Nanobody designs against a bacterial DUF3850 protein

The target was a bacterial DUF3850 domain-containing protein, possibly a single domain of it.

Target sequence: MKVVKKKILPEYFRVVRARKKNFEIRVDEDNVQVGDLLILEEWDGFYTGNSVRRHVKYVLRDAPSLGLKPGYCIISW

Starting nanobody: QVQLVESGGGLVQPGGSLRLSCAASGFTFGRTFFGWYRQAPGKQRELVARFNIYGSSFYADSVKGRFTISGDNAKNTVYLQMNSLKPEDTAVYYCNALAYRGPDPDHADQYWGQGTQVTVSS

Structure prediction before any mutation:
């Protein structure tokens, strides 16, 4: 299990914190795996000091037939 | 070829007002969001005000109620109206743009203007 930190805009942070949005579309650069800890740090040109922590439950990769841009993944929790 | 050019800085007495302008050119992406930062001597650059992707504005606590960020899409210009200025507002003010290339802010380019000096003193 590894810890992955990523910036998140305040708009999306709000709905993720409220557990209304349970996924993120990201560039697949960190080899995120099921069971990893994702820390989403609120950022709008600077870190606001707020964050959320989510355990990864599923990662969709290599799905261009579903419209997922090559090199992107969908991380869900 | 991206440029941000600030203007409107100057010397003003406490309690006075200034309006900063930032002319933006060369931006061709649809997800560009503008803001103002400032840096006093010996301090880190700090966010003052910026547009967020909701279409509303964020303000630092130290300037809330005194400063207003606005934009004029017809002129590709962003403004910072500064009222009730205090000596602690003295700083170089920088225009900033975040231009998103991907789905997240880890994949956004940040652009800065040259800065304009604001000095508030008696």

The target site comprised strand residues K6 to I8, I25 to V27 and Y72, helical P10 to Y12, and loop residues including L9, E29 and W43 to G45. The nanobody initially bound in the model mainly through CDR3 residues 103 to 107. Numbering is sequential along each chain, not by an antibody scheme. All structures and binding changes here are computational predictions, not experimental observations.

Design 1. G55->L in CDR2 gave a predicted gain over the start and was kept. The glycine had no steady contact, and the leucine only grazed target Y12. Elsewhere, binder R50 gained packing on target L9 and a salt bridge to E11, and binder F58 met E11, while framework Y37 left target G45. The benefit may therefore have been indirect.

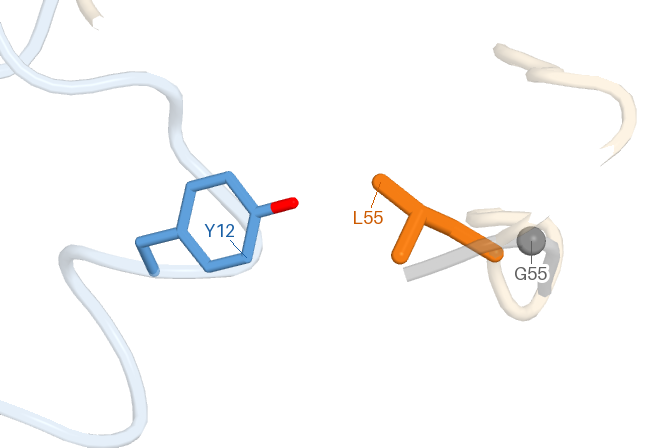
G55->L near target Y12, with the old binder overlaid on the new pose; in close-ups the old side chain is gray, the new one orange and target residues blue. Dashes in these pictures mark polar contacts in a single prediction; the text counts only contacts that most of the models share.

Design 2. S56->P + P103->V + Q110->I caused a large predicted loss, with no reliable pose. CDR2's S56 had made no steady contact, but in CDR3, P103 had lain against target I25, R26, V27 and Y72, and Q110 against W43. No single mutation could be blamed.

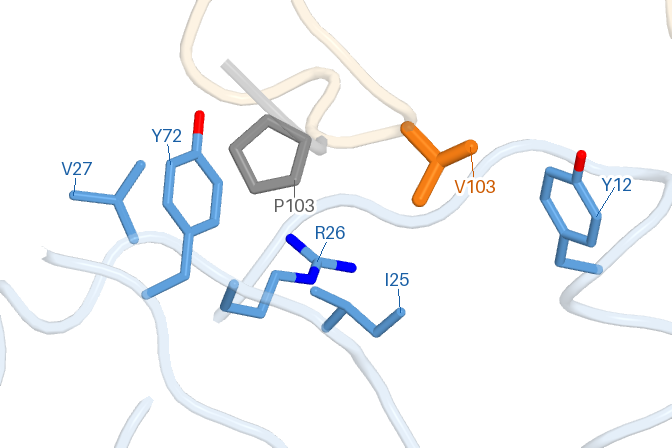
P103->V with target Y12, I25, R26, V27 and Y72.

Design 3. P103->V alone ranked far lower than the best design so far. The model could not place the binder with confidence. Valine is also nonpolar, but lacks the ring that restrains the backbone, which this version of CDR3 may have needed to fit the patch around target I25 and Y72.

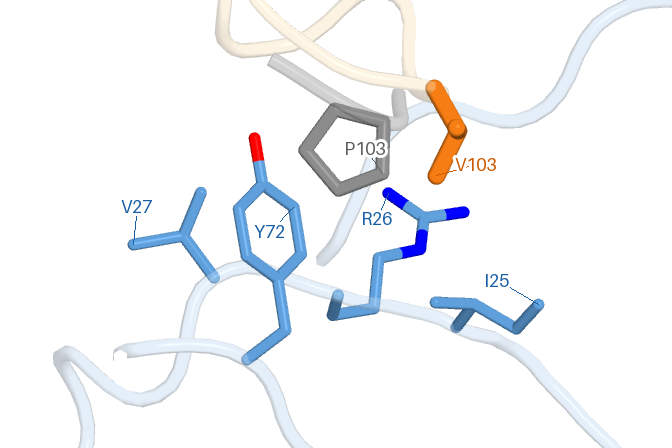
P103->V with target I25, R26, V27 and Y72.

Design 4. With Q110->L, late in CDR3, predicted affinity decreased sharply. The glutamine had rested on target W43, whereas the mutant found no dependable pose. Leucine might seem a good partner for tryptophan, and the contacts did not explain the loss.

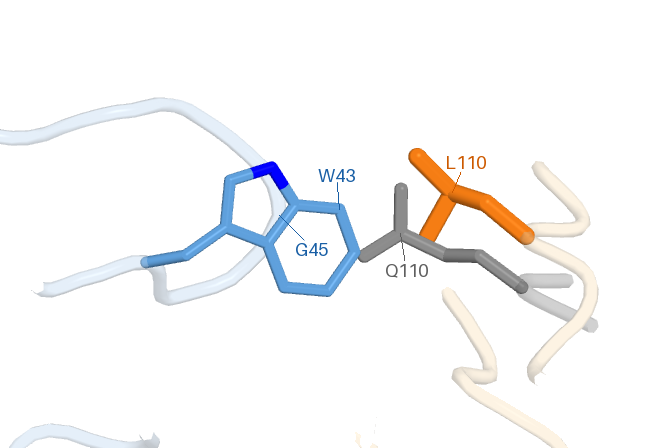
Q110->L with target W43 and G45.

Design 5. G102->R in CDR3 underperformed badly in silico. The glycine had only brushed target Y72, and with arginine the binding mode became uncertain. A long, charged side chain may have been hard to accommodate in the loop as it then stood.

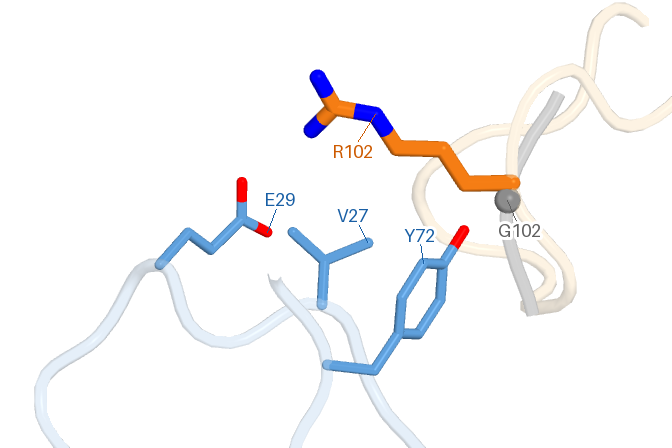
G102->R with target V27, E29 and Y72.

Design 6. F33->N + R50->I + L55->F ranked lower, and the pose shifted. In CDR1, F33 had packed on target L9, whereas N33 hydrogen-bonded to D44 and the G45 backbone. In CDR2, I50 traded the arginine's L9 packing and E11 salt bridge for target G45 and F46, and F55 lay on P10 and R14 instead of grazing Y12. Binder R31 now paired with target E11, but P103 lost target I25 and R26. The new contacts apparently did not make up for the old.

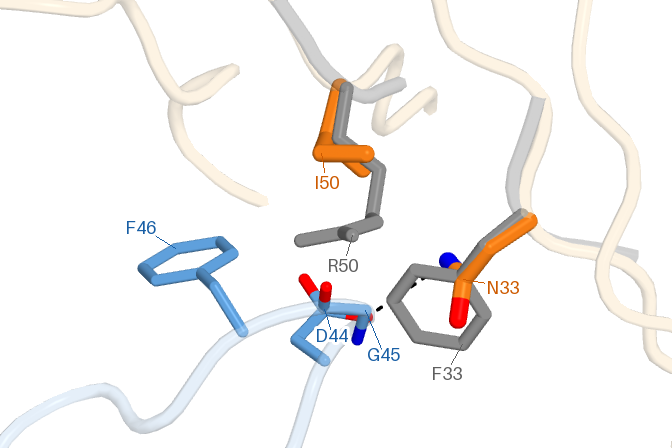
R50->I + F33->N with target D44, G45 and F46, the old binder overlaid on the new pose.

Design 7. F33->M in CDR1 produced a predicted loss. Packing on target L9 gave way to faint contacts with L9, E11 and Y12, although binder L47 gained target D44. A flat, rigid ring probably covered the leucine better than a flexible chain did.

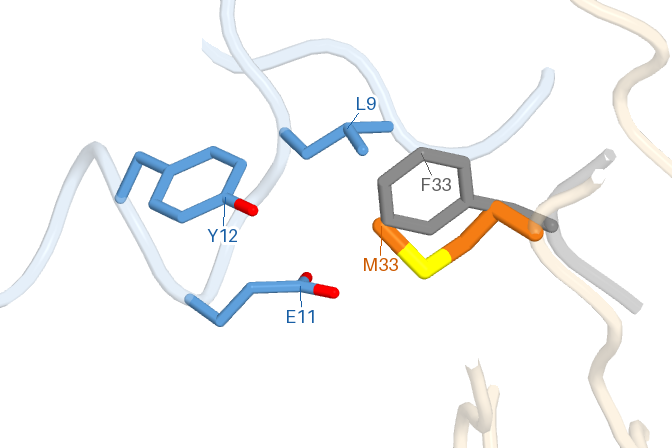
F33->M with target L9, E11 and Y12.

Design 8. F58->P in CDR2 outperformed the best design so far in silico and was carried forward with L55. The phenylalanine had packed on target E11 and R14. Proline kept only E11, and binder P105 lost target L9. These losses did not explain the gain, though a stiffer backbone may have helped.

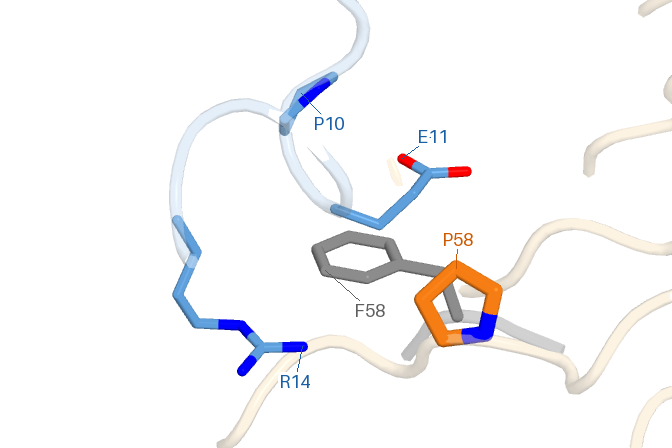
F58->P with target P10, E11 and R14.

Design 9. P103->V, now alongside P58, brought a steep predicted loss. The proline's packing on target I25, R26, V27 and Y72 was again replaced by an unreliable pose, so the CDR2 change had not made this mutation tolerable.

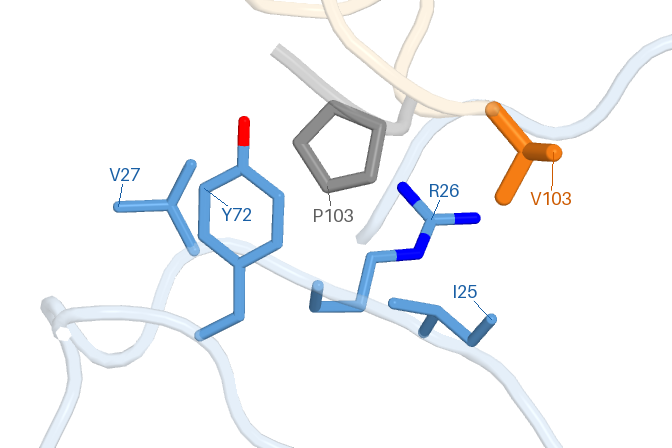
P103->V with target I25, R26, V27 and Y72, the variant overlaid on the earlier pose.

Design 10. F33->I + R50->V + D104->I ranked far lower, and no trustworthy complex emerged. F33 and R50 had both packed on target L9. R50 had also formed salt bridges with target E11 and D44, as CDR3's D104 had with R26. Aliphatic side chains cannot pair with these charges, a plausible cost that was not isolated.

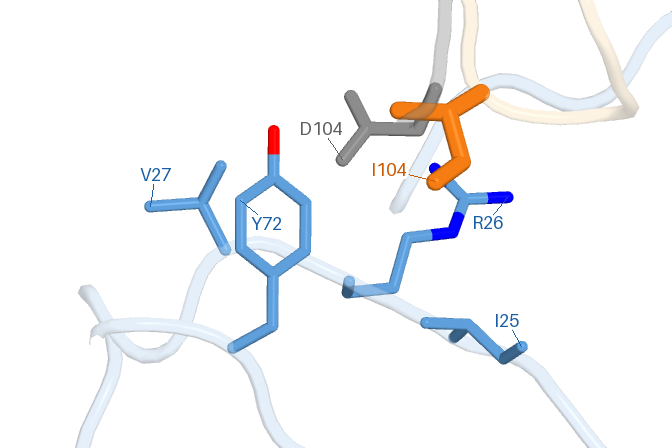
D104->I with target I25, R26, V27 and Y72.

Design 11. For G102->R in the P58 background, predicted affinity decreased greatly. Like the glycine, the arginine hardly reached target Y72. Binder H107 gained packing on target E29, but P103 lost I25, R26 and V27, suggesting that the arginine dislodged its proline neighbor.

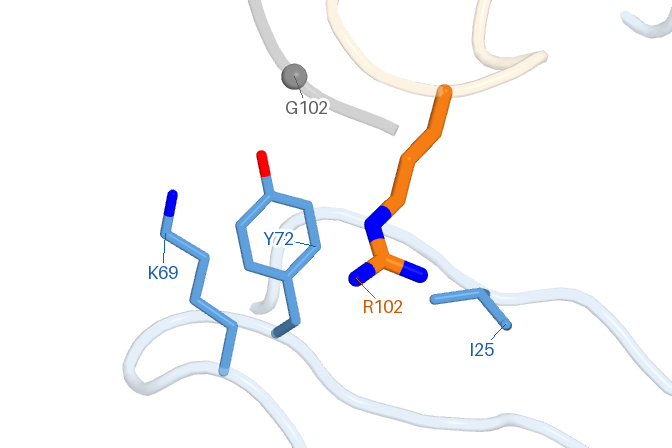
G102->R with target I25, K69 and Y72, the old binder overlaid on the new pose.

Design 12. F33->P + R50->K + P103->V fell far behind in silico and gave no credible pose. The original residues had contacted target L9, the acidic pair E11 and D44, and the patch around I25. Lysine preserved the charge at 50, but its effect could not be judged, since P103->V had been costly by itself.

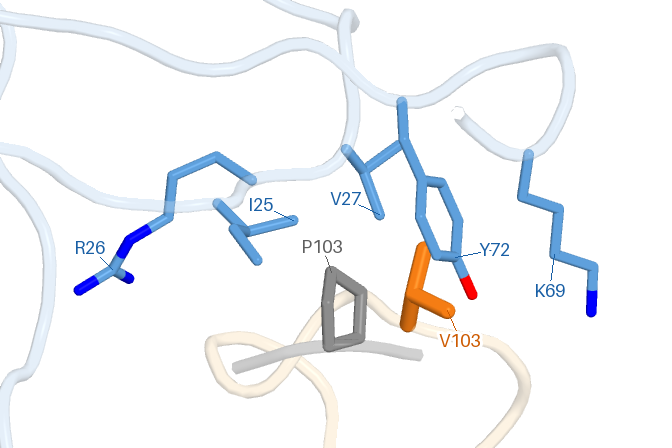
P103->V with target I25, R26, V27, K69 and Y72, the variant overlaid on the earlier pose.

Design 13. G102->R + P103->V + Q110->L, all in CDR3, gave a predicted gain and became the best design so far. Where G102 had grazed target Y72, R102 packed on V27. V103 retained the proline's contacts with target I25, R26 and Y72, but not V27. L110 gave up target W43 and skimmed G45. Binder L98 gained target L9, while binder D104 lost its salt bridge to R26 and binder W112 left F46. Each mutation had ranked far lower alone, so they appeared to depend on one another. Perhaps valine let the loop accommodate arginine, but no pair was tested separately.

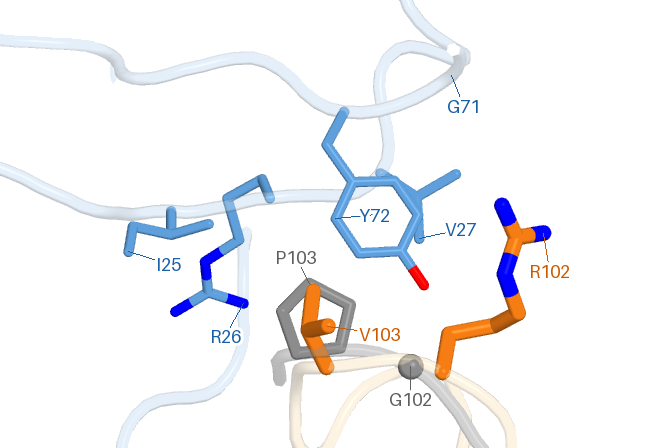
P103->V + G102->R with target I25, R26, V27, G71 and Y72.

Design 14. L98->I in CDR3 left predicted affinity essentially unchanged and was not adopted. Isoleucine kept the leucine's packing on target W43 but lost L9, while binder L110 settled onto target G45. The position seemed to tolerate a different nonpolar shape.

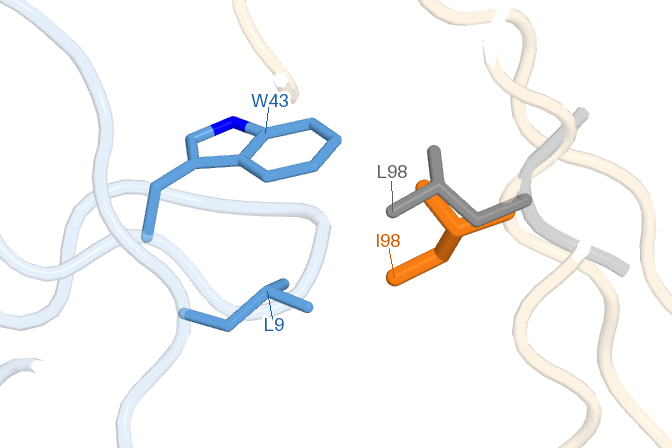
L98->I with target L9 and W43.

Design 15. R50->S + L55->V + P58->R, all in CDR2, underperformed by a wide margin in silico, in a different pose. None of the new residues held a steady contact. Gone were R50's salt bridges and packing on target L9, L55's light touch on Y12, and P58's packing on E11. Serine's lack of reach and charge was one possible cause.

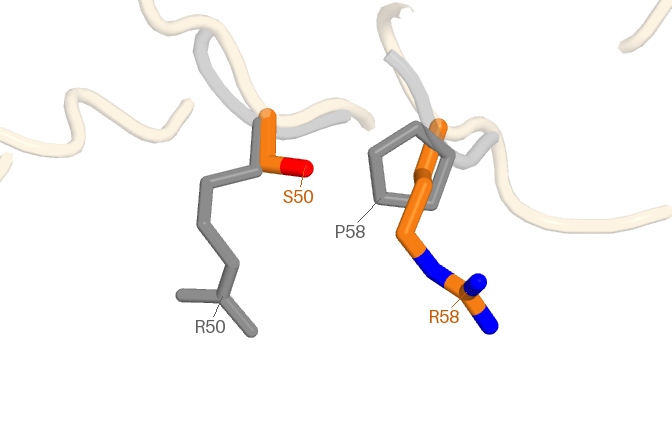
R50->S + P58->R, the old binder overlaid on the new pose, with no target residue close enough to be drawn.

Design 16. L98->Q led to a large predicted loss. The leucine had packed on target L9 and W43, whereas glutamine made only marginal contact with these and D44. Given that isoleucine was tolerated, a polar amide was probably a poor match for this hydrophobic surface.

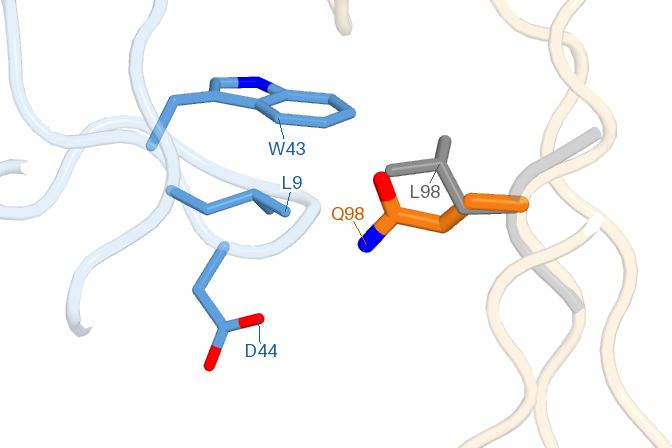
L98->Q with target L9, W43 and D44.

Design 17. L98->M + V103->Q + P105->E ranked much lower, leaving the pose unresolved. In CDR3, L98 had packed on target L9 and W43, V103 on I25, R26 and Y72, and P105 on K7 and W43. Polar side chains at 103 and 105 may have disrupted that packing, though the individual effects were unknown.

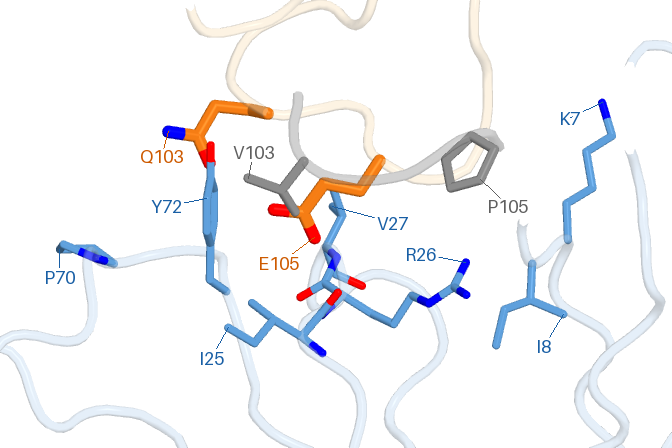
P105->E + V103->Q with target K7, I8, I25, R26, V27, P70 and Y72, the variant overlaid on the earlier pose.

The best overall was design 13, carrying G55->L + F58->P + G102->R + P103->V + Q110->L. It ranked far higher than the start, with a confidently predicted interface.

Final sequence: QVQLVESGGGLVQPGGSLRLSCAASGFTFGRTFFGWYRQAPGKQRELVARFNIYLSSPYADSVKGRFTISGDNAKNTVYLQMNSLKPEDTAVYYCNALAYRRVDPDHADLYWGQGTQVTVSS

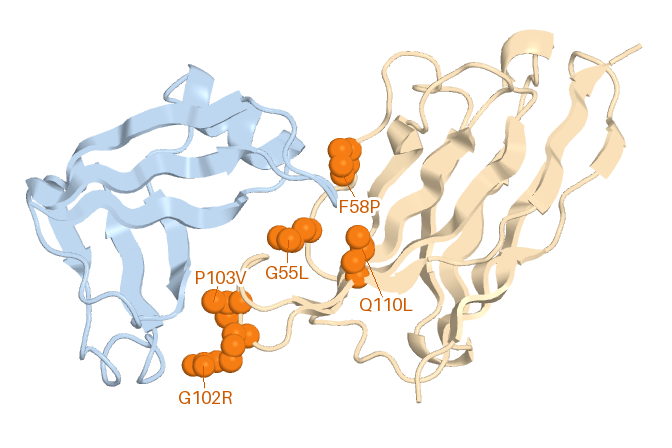
The final complex, with the target pale blue, the binder pale orange and side chains that differ from the start as orange spheres.

The predictions favored nonpolar packing flanked by complementary charges. Target L9 and W43 were best served by an aromatic F33 and a branched aliphatic residue at binder position 98, with P105 against K7 and W43. The patch of target I25, R26 and Y72 accepted a compact nonpolar residue at 103, either proline beside G102 or valine together with R102 and L110. In CDR2, L55 and P58 were favored despite little direct contact.

Among polar contacts, binder R50 bridged target E11 and D44, and Y37 hydrogen-bonded to D44. Binder D106 paired with target R26 and bonded to the K7 backbone, D104 bonded to the V27 backbone, and H107 to E29. None of these was mutated alone, although every design replacing R50 ranked lower. The predictions argued against methionine at 33, glutamine at 98, stripping out the charged partners, and introducing R102, V103 or L110 singly.